# Nanobody substitutions against ribosomal protein bS6

The target is bS6, a protein of the small ribosomal subunit, from Candidatus Levybacteria. The site is mostly β-strand, with some adjoining loop, and mixes hydrophobic, polar and charged side chains.

Target sequence: MRKYQLTLVTKSSDSAKKKAIDSVKGMLKAAKIEKEEELGEKDLAYSIKRETKGFYTNYLFSADSLPAGFEKRLNADENVLRFLVIKL

Starting nanobody: QVQLQESGGGLVQPGGSLRLSCAASGSIFDLNLNGWYRQVPGKERELVATILDATSPSFADSARGRFTISRGNAKNTVYLQMNNLKPEDTAVYYCWSLDLQVDIEPTWGQGTQVTVSS

Numbering runs sequentially along each chain, without an antibody scheme. The structures and binding effects, however plausible, are computed and have not been measured. Each design is compared with the parent sequence, the best one up to that point.

## Design 1

The binder with L31→V/L33→V/Q101→R/D103→G is predicted to be a stronger hit than the starting nanobody. In CDR1, V31 keeps target K42 and adds Y56, while V33 keeps L84 but gives up I86. In CDR3, Q101 hydrogen-bonds to the backbone of target D43 and A45, whereas R101 uses its own backbone to bond with A45 and R82.

G103 removes an acid that only grazes target R82, and binder V102 gains a backbone bond to that arginine. The salt bridge with target K42 passes from binder D53 to D30. No single substitution can be credited, and all four enter the parent sequence.

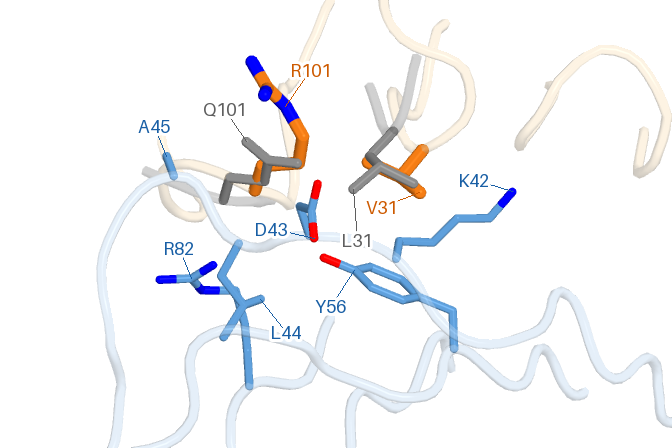
Q101→R and L31→V near target K42, A45, Y56 and R82, with old side chains gray, new ones orange and target residues blue. The close-ups each come from a single predicted structure, whose polar contacts are dashed; the description keeps to bonds found in a majority of the models.

## Design 2

For binding to the target, P57→T/S58→L/G103→S/I104→T is predicted to be very harmful. No reliable complex emerges, so only the old contacts offer clues. Leucine cannot reproduce the hydrogen bond from S58 in CDR2 to target Q5, and threonine shortens the CDR3 side chain lying against target R82. P57 and G103 make only marginal contact.

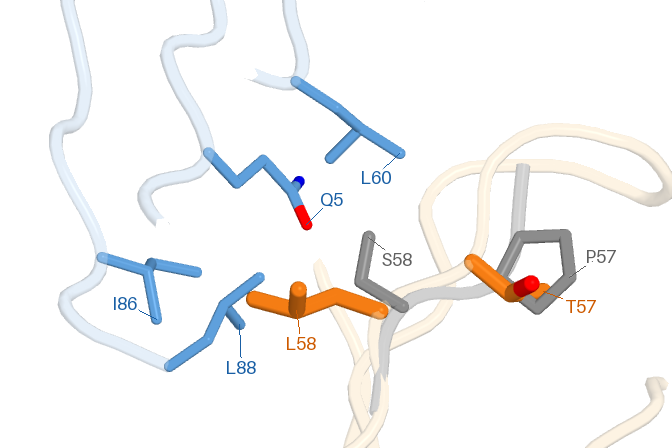
S58→L and P57→T, overlaid on the parent's pose, near target Q5, L60 and L88.

## Design 3

Once N34→L/A54→P/P57→T/S58→L is in the sequence, predicted affinity is much lower, and the binding mode is uncertain. Binder N34 and A54 have no lasting target contact, though replacing them could alter loop shape. The S58 hydroxyl that bonds to target Q5 is again removed, a shared suspect that neither design isolates.

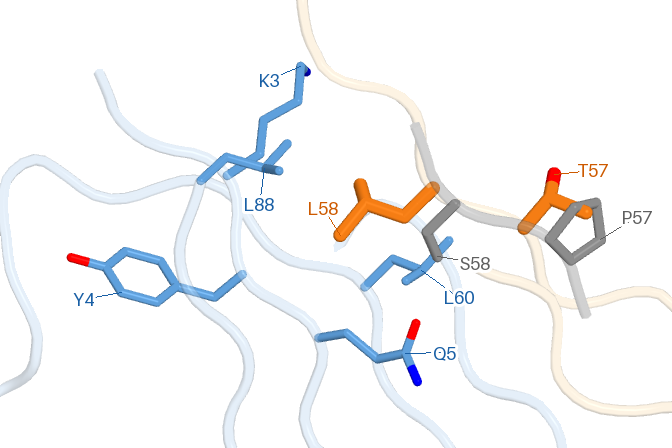
S58→L and P57→T beside target Q5, L60 and L88.

## Design 4

The V31→I/D53→E/L100→F/G103→A variant's affinity is expected to sink far below the parent's. Locally, the substitutions look productive: I31 retains target K42 and Y56, E53 bridges to K42, and A103 rests against R82. F100 spreads across target T7, V9, Y56 and L84.

However, the backbone bonds from binder positions 100 and 101 to target R82 disappear, as do the I104 contact with R82 and the D30 salt bridge. Added bulk may displace CDR3 from an arrangement worth more than the new contacts.

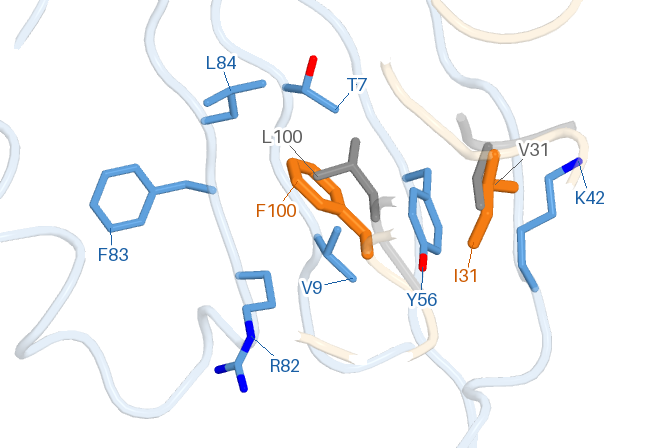
L100→F and V31→I among target T7, V9, K42, Y56, R82 and L84.

## Design 5

The binder with I104→T alone is a far weaker predicted hit, with no dependable placement on the target. I104 lies against target R82, whose side chain has a hydrocarbon stretch below its charged tip. A smaller, polar threonine probably covers that stretch poorly. This substitution could by itself account for design 2.

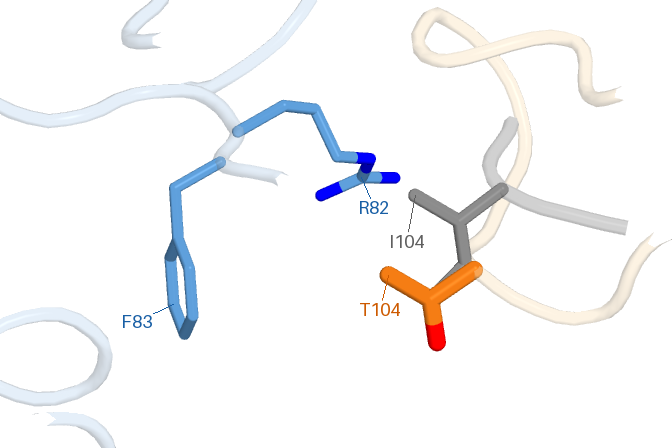
I104→T next to target R82 and F83.

## Design 6

For modelled binding, L52→I is essentially inconsequential. Both isomers fill the CDR2 position facing target T7, L39 and N58, suggesting that branching matters little at this size. Elsewhere, binder L47 gains target I86, and L100 trades L84 for R82. The parent sequence keeps leucine.

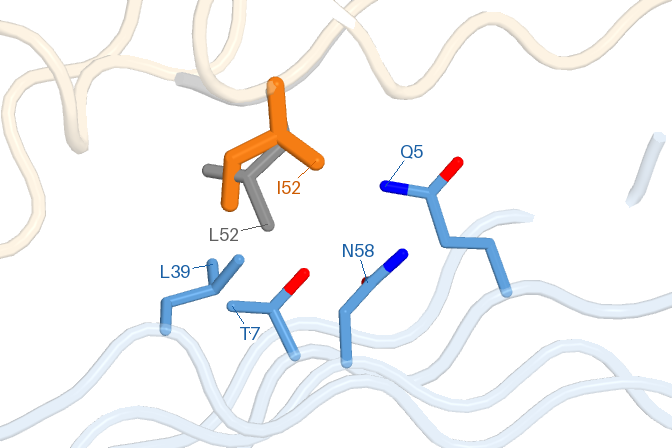
L52→I facing target T7, L39 and N58.

## Design 7

With T50→I/S58→R/R101→N/V102→P in place, computed affinity is much lower, and the complex is poorly defined. Binder T50 and S58 both lose the hydroxyls that bond to target Q5. In CDR3, R101 and V102 normally engage target A45, Y46 and R82 through their backbones. Proline lacks an amide hydrogen and restricts the chain, so it may disrupt that network.

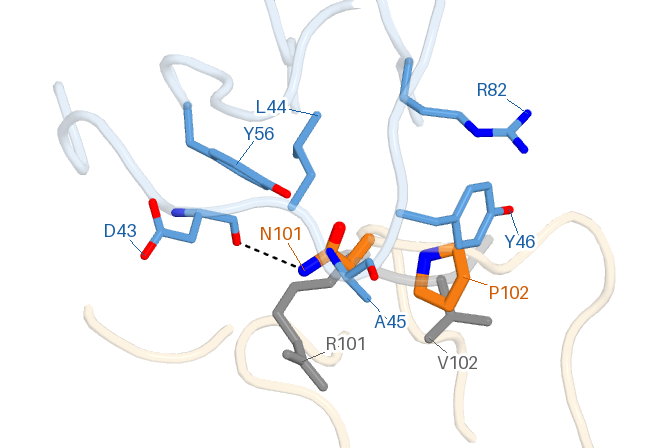
R101→N and V102→P near target A45, Y46 and R82.

## Design 8

The V31→W/T50→Y/S58→Y/R101→W variant's predicted affinity falls well below the parent's, without a credible docked structure. Large rings replace the compact V31 beside target K42 and Y56, both small Q5 partners, and the flexible R101. Crowding is a plausible cause. Tyrosine retains a hydroxyl but holds it much farther from the backbone than serine or threonine does.

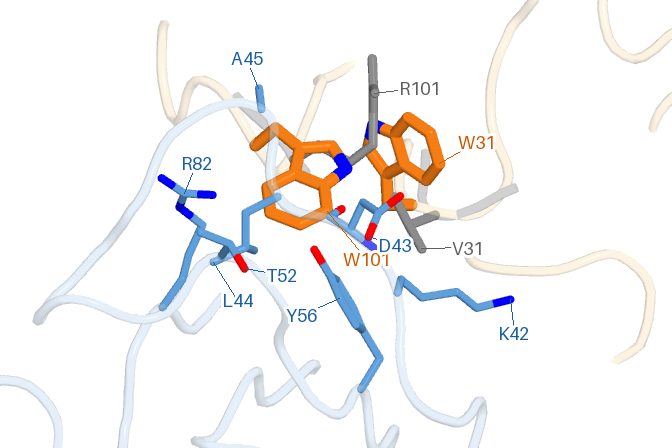
R101→W and V31→W, superimposed on the parent's pose, near target K42, A45, Y56 and R82.

## Design 9

The binder with L52→N/D53→G/V102→A/G103→Q is predicted to be a much weaker hit, and its position is unresolved. N52 brings a polar amide to target L39, where leucine supplies a hydrophobic surface. The other substitutions could reshape CDR2 or the CDR3 segment beside target R82, and their effects cannot be separated.

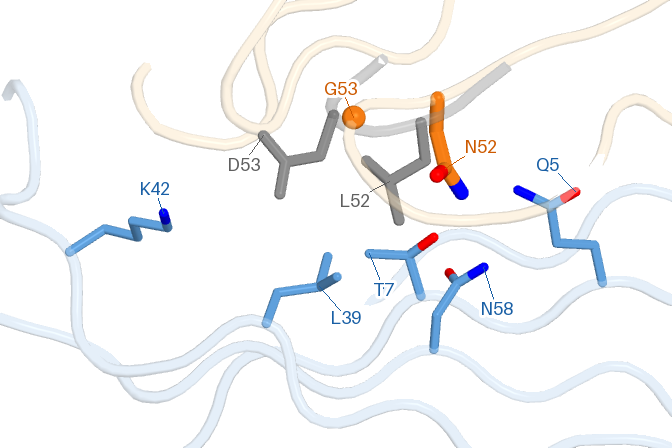
L52→N and D53→G near target T7, L39, K42 and N58.

## Design 10

For binding to the target, D30→N is computed to be harmful. D30 in CDR1 forms a salt bridge with target K42, while the similarly sized but neutral N30 holds no persistent contact. The comparison suggests that the negative charge is what counts here.

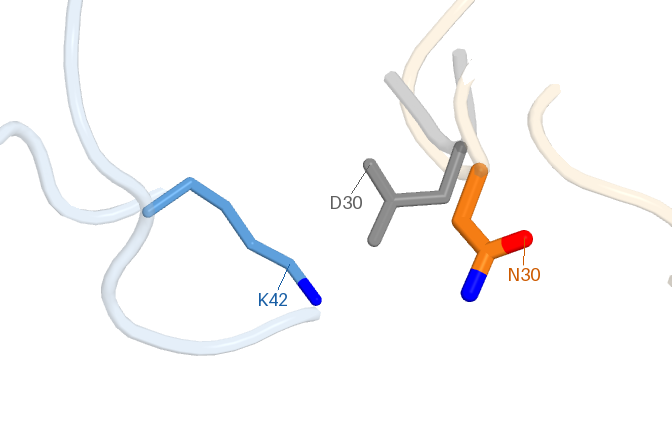
D30→N beside target K42.

## Design 11

Once L52→I/T55→E/F59→Y/P106→Y is introduced, predicted affinity is higher. I52 keeps target T7 and L39 but leaves N58. Like the residues they replace, E55 and Y59 only skim target E37 and L88. Y106 brushes L84 and I86, where proline has no stable contact, and binder L100 shifts from L84 to Y56 and R82.

Since L52→I is neutral alone, the gain probably involves the other substitutions, though their light contacts do not explain it. All four are carried forward.

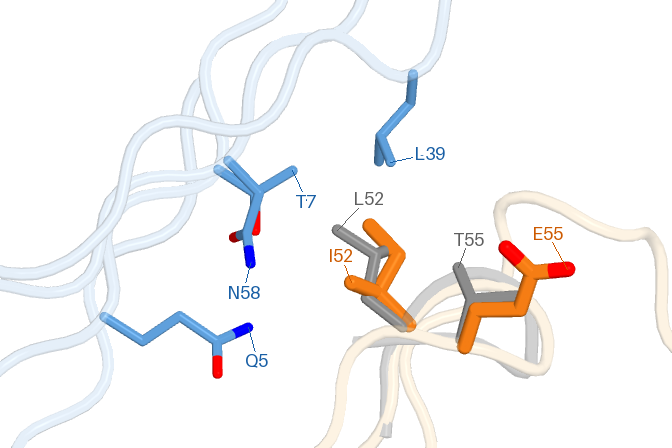
L52→I and T55→E, with target T7, L39 and N58.

## Design 12

The I52→V variant's affinity is expected to drop below that of the new parent. The shorter valine touches target L39 and N58 but no longer reaches T7. Binder D53, S56 and P57 gain polar contacts with target K42, N58 and K35, while L100 and I104 lose their side-chain packing with R82. Removing one carbon appears to shift the interface at the expense of CDR3.

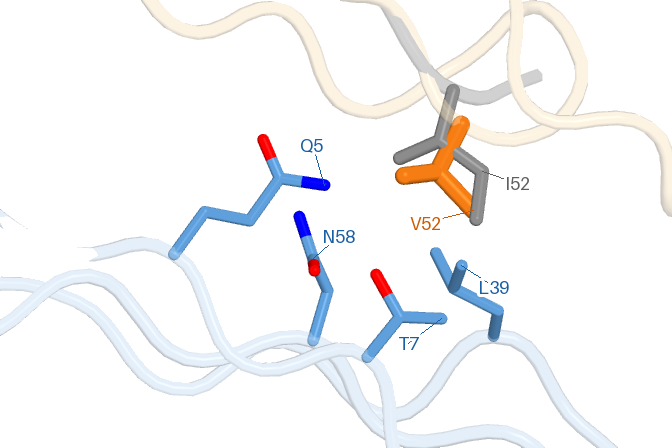
I52→V facing target T7, L39 and N58.

## Design 13

The binder with I52→T is a far weaker predicted hit and has no settled orientation. Threonine resembles valine in shape but puts a hydroxyl in place of a methyl near target L39. With designs 6 and 12, this suggests that position 52 needs both sufficient size and nonpolar character.

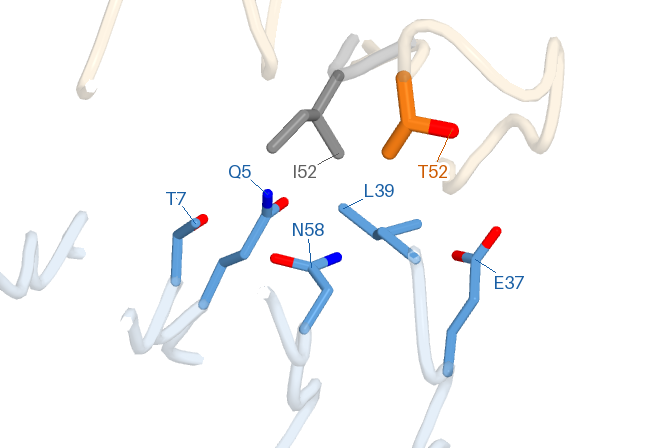
I52→T near target T7, L39 and N58.

## Design 14

For predicted binding, D30→N/T50→H/S58→A/Y59→D is severely harmful, leaving no trustworthy complex. It removes the charge paired with target K42, already costly in design 10, and replaces both hydroxyl partners of target Q5. D59 also puts an acid near hydrophobic target L88. Several losses may add up.

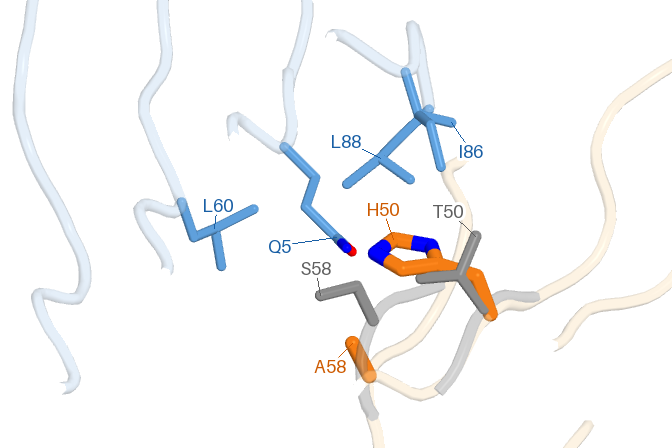
T50→H and S58→A, placed on the parent's pose, near target Q5, I86 and L88.

## Design 15

Once L100→Y is in the sequence, modelled affinity is much lower, and docking is unreliable. L100 nestles against target T7, Y56 and R82 while bonding to R82 through its backbone. A long, rigid phenol may not fit without breaking that arrangement, consistent with the bond lost in the F100-containing design 4.

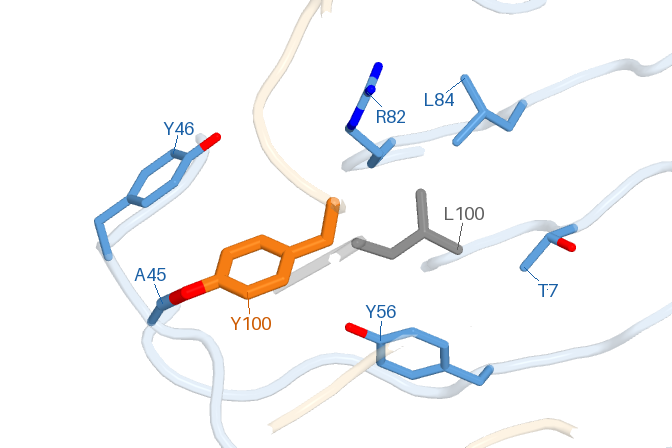
L100→Y among target T7, Y56, R82 and L84.

## Design 16

The V31→T/Y59→F/R101→K/G103→F variant's computed affinity sinks far below the parent's, with no convincing binding geometry. T31 adds polarity against target K42 and Y56, and F103 adds a ring beside the CDR3 backbone bonds to R82. K101 preserves the charge, and F59 restores an earlier residue. The first two changes seem likelier causes, but neither is isolated.

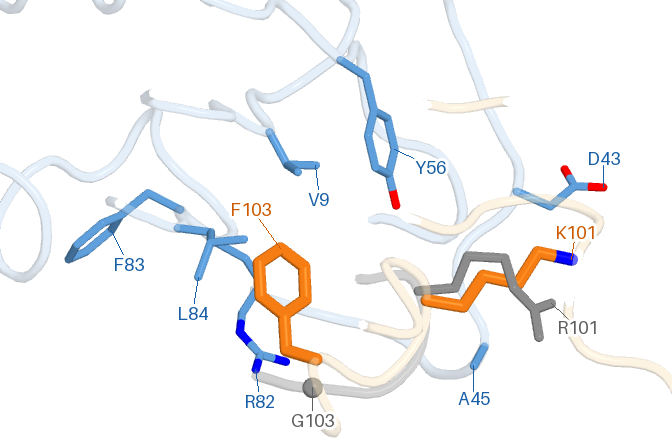
R101→K and G103→F near target A45, Y56 and R82.

## Design 17

The binder with L98→V is predicted to be a stronger hit. Both CDR3 residues lean on target L84, so the contacts do not explain the gain. The shorter, β-branched valine may fit more comfortably or steady the loop. V98 joins the parent sequence.

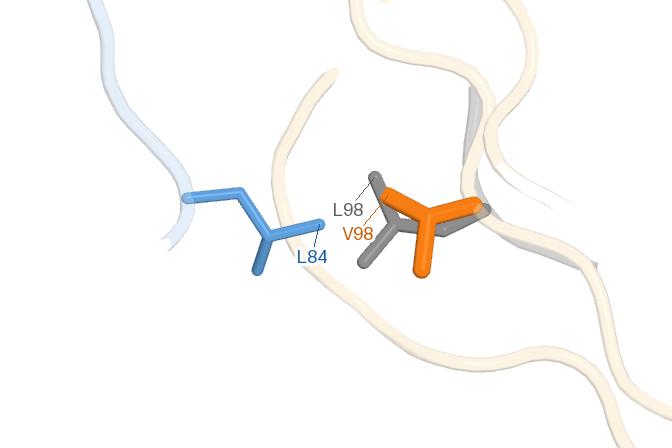
L98→V against target L84.

## Design 18

For binding to the target, I52→A/L100→W/V102→P/Y106→I is predicted to be strongly harmful, and no clear pose results. A52 removes most of the side chain facing target L39, while W100 enlarges a position where tyrosine is poorly tolerated. P102 may disturb the backbone bonds to target Y46 and R82. I106 replaces only a faint contact.

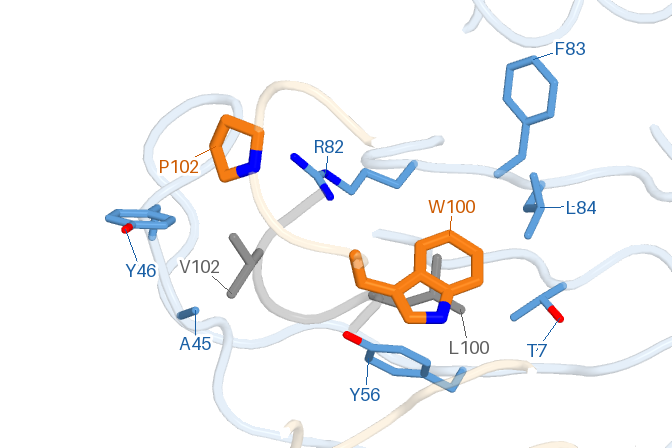
L100→W and V102→P near target T7, Y46, Y56 and R82.

## What the predictions favor

Design 17 is the best overall, combining the substitutions of designs 1 and 11 with L98→V. Its interface is modelled with confidence, and its predicted binding is far better than the starting nanobody's.

Final sequence: QVQLQESGGGLVQPGGSLRLSCAASGSIFDVNVNGWYRQVPGKERELVATIIDAESPSYADSARGRFTISRGNAKNTVYLQMNNLKPEDTAVYYCWSVDLRVGIEYTWGQGTQVTVSS

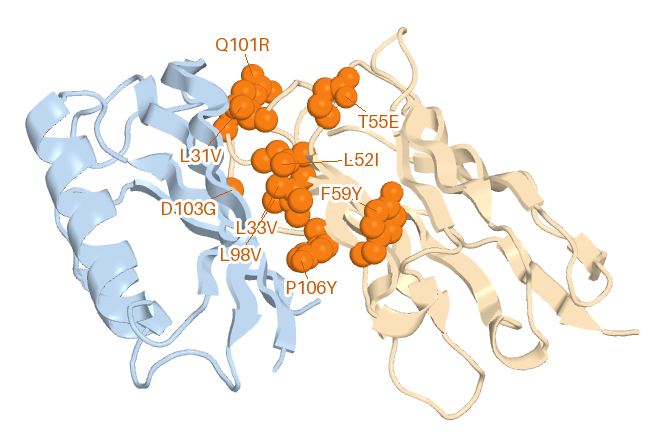
The whole final complex, with the target pale blue, the binder pale orange and side chains that differ from the start as orange spheres.

The predictions favor moderately sized aliphatic side chains on this surface. Single substitutions support leucine or isoleucine at binder position 52 against target L39, leucine at 100 against T7, Y56 and R82, isoleucine at 104 along R82, and valine at 98 against L84. They also support an acid at 30, paired with target K42.

Other features persist in the best design but are not tested alone. Binder T50 and S58 offer small hydroxyl side chains to target Q5, and S56 bonds to E37. The backbone of binder residues 100 to 102 engages target A45, Y46 and R82. Binder V31 covers target K42 and Y56, while V33, L47 and W96 cover the hydrophobic run of L84, I86 and L88.

The predictions disfavor smaller or polar residues at binder position 52, threonine at 104, an aromatic ring at 100 and a neutralized D30. With less certainty, they also argue against proline at 102 and replacement of the Q5 partners. Extra contacts appear to be a poor trade when they cost CDR3 its hold on target R82.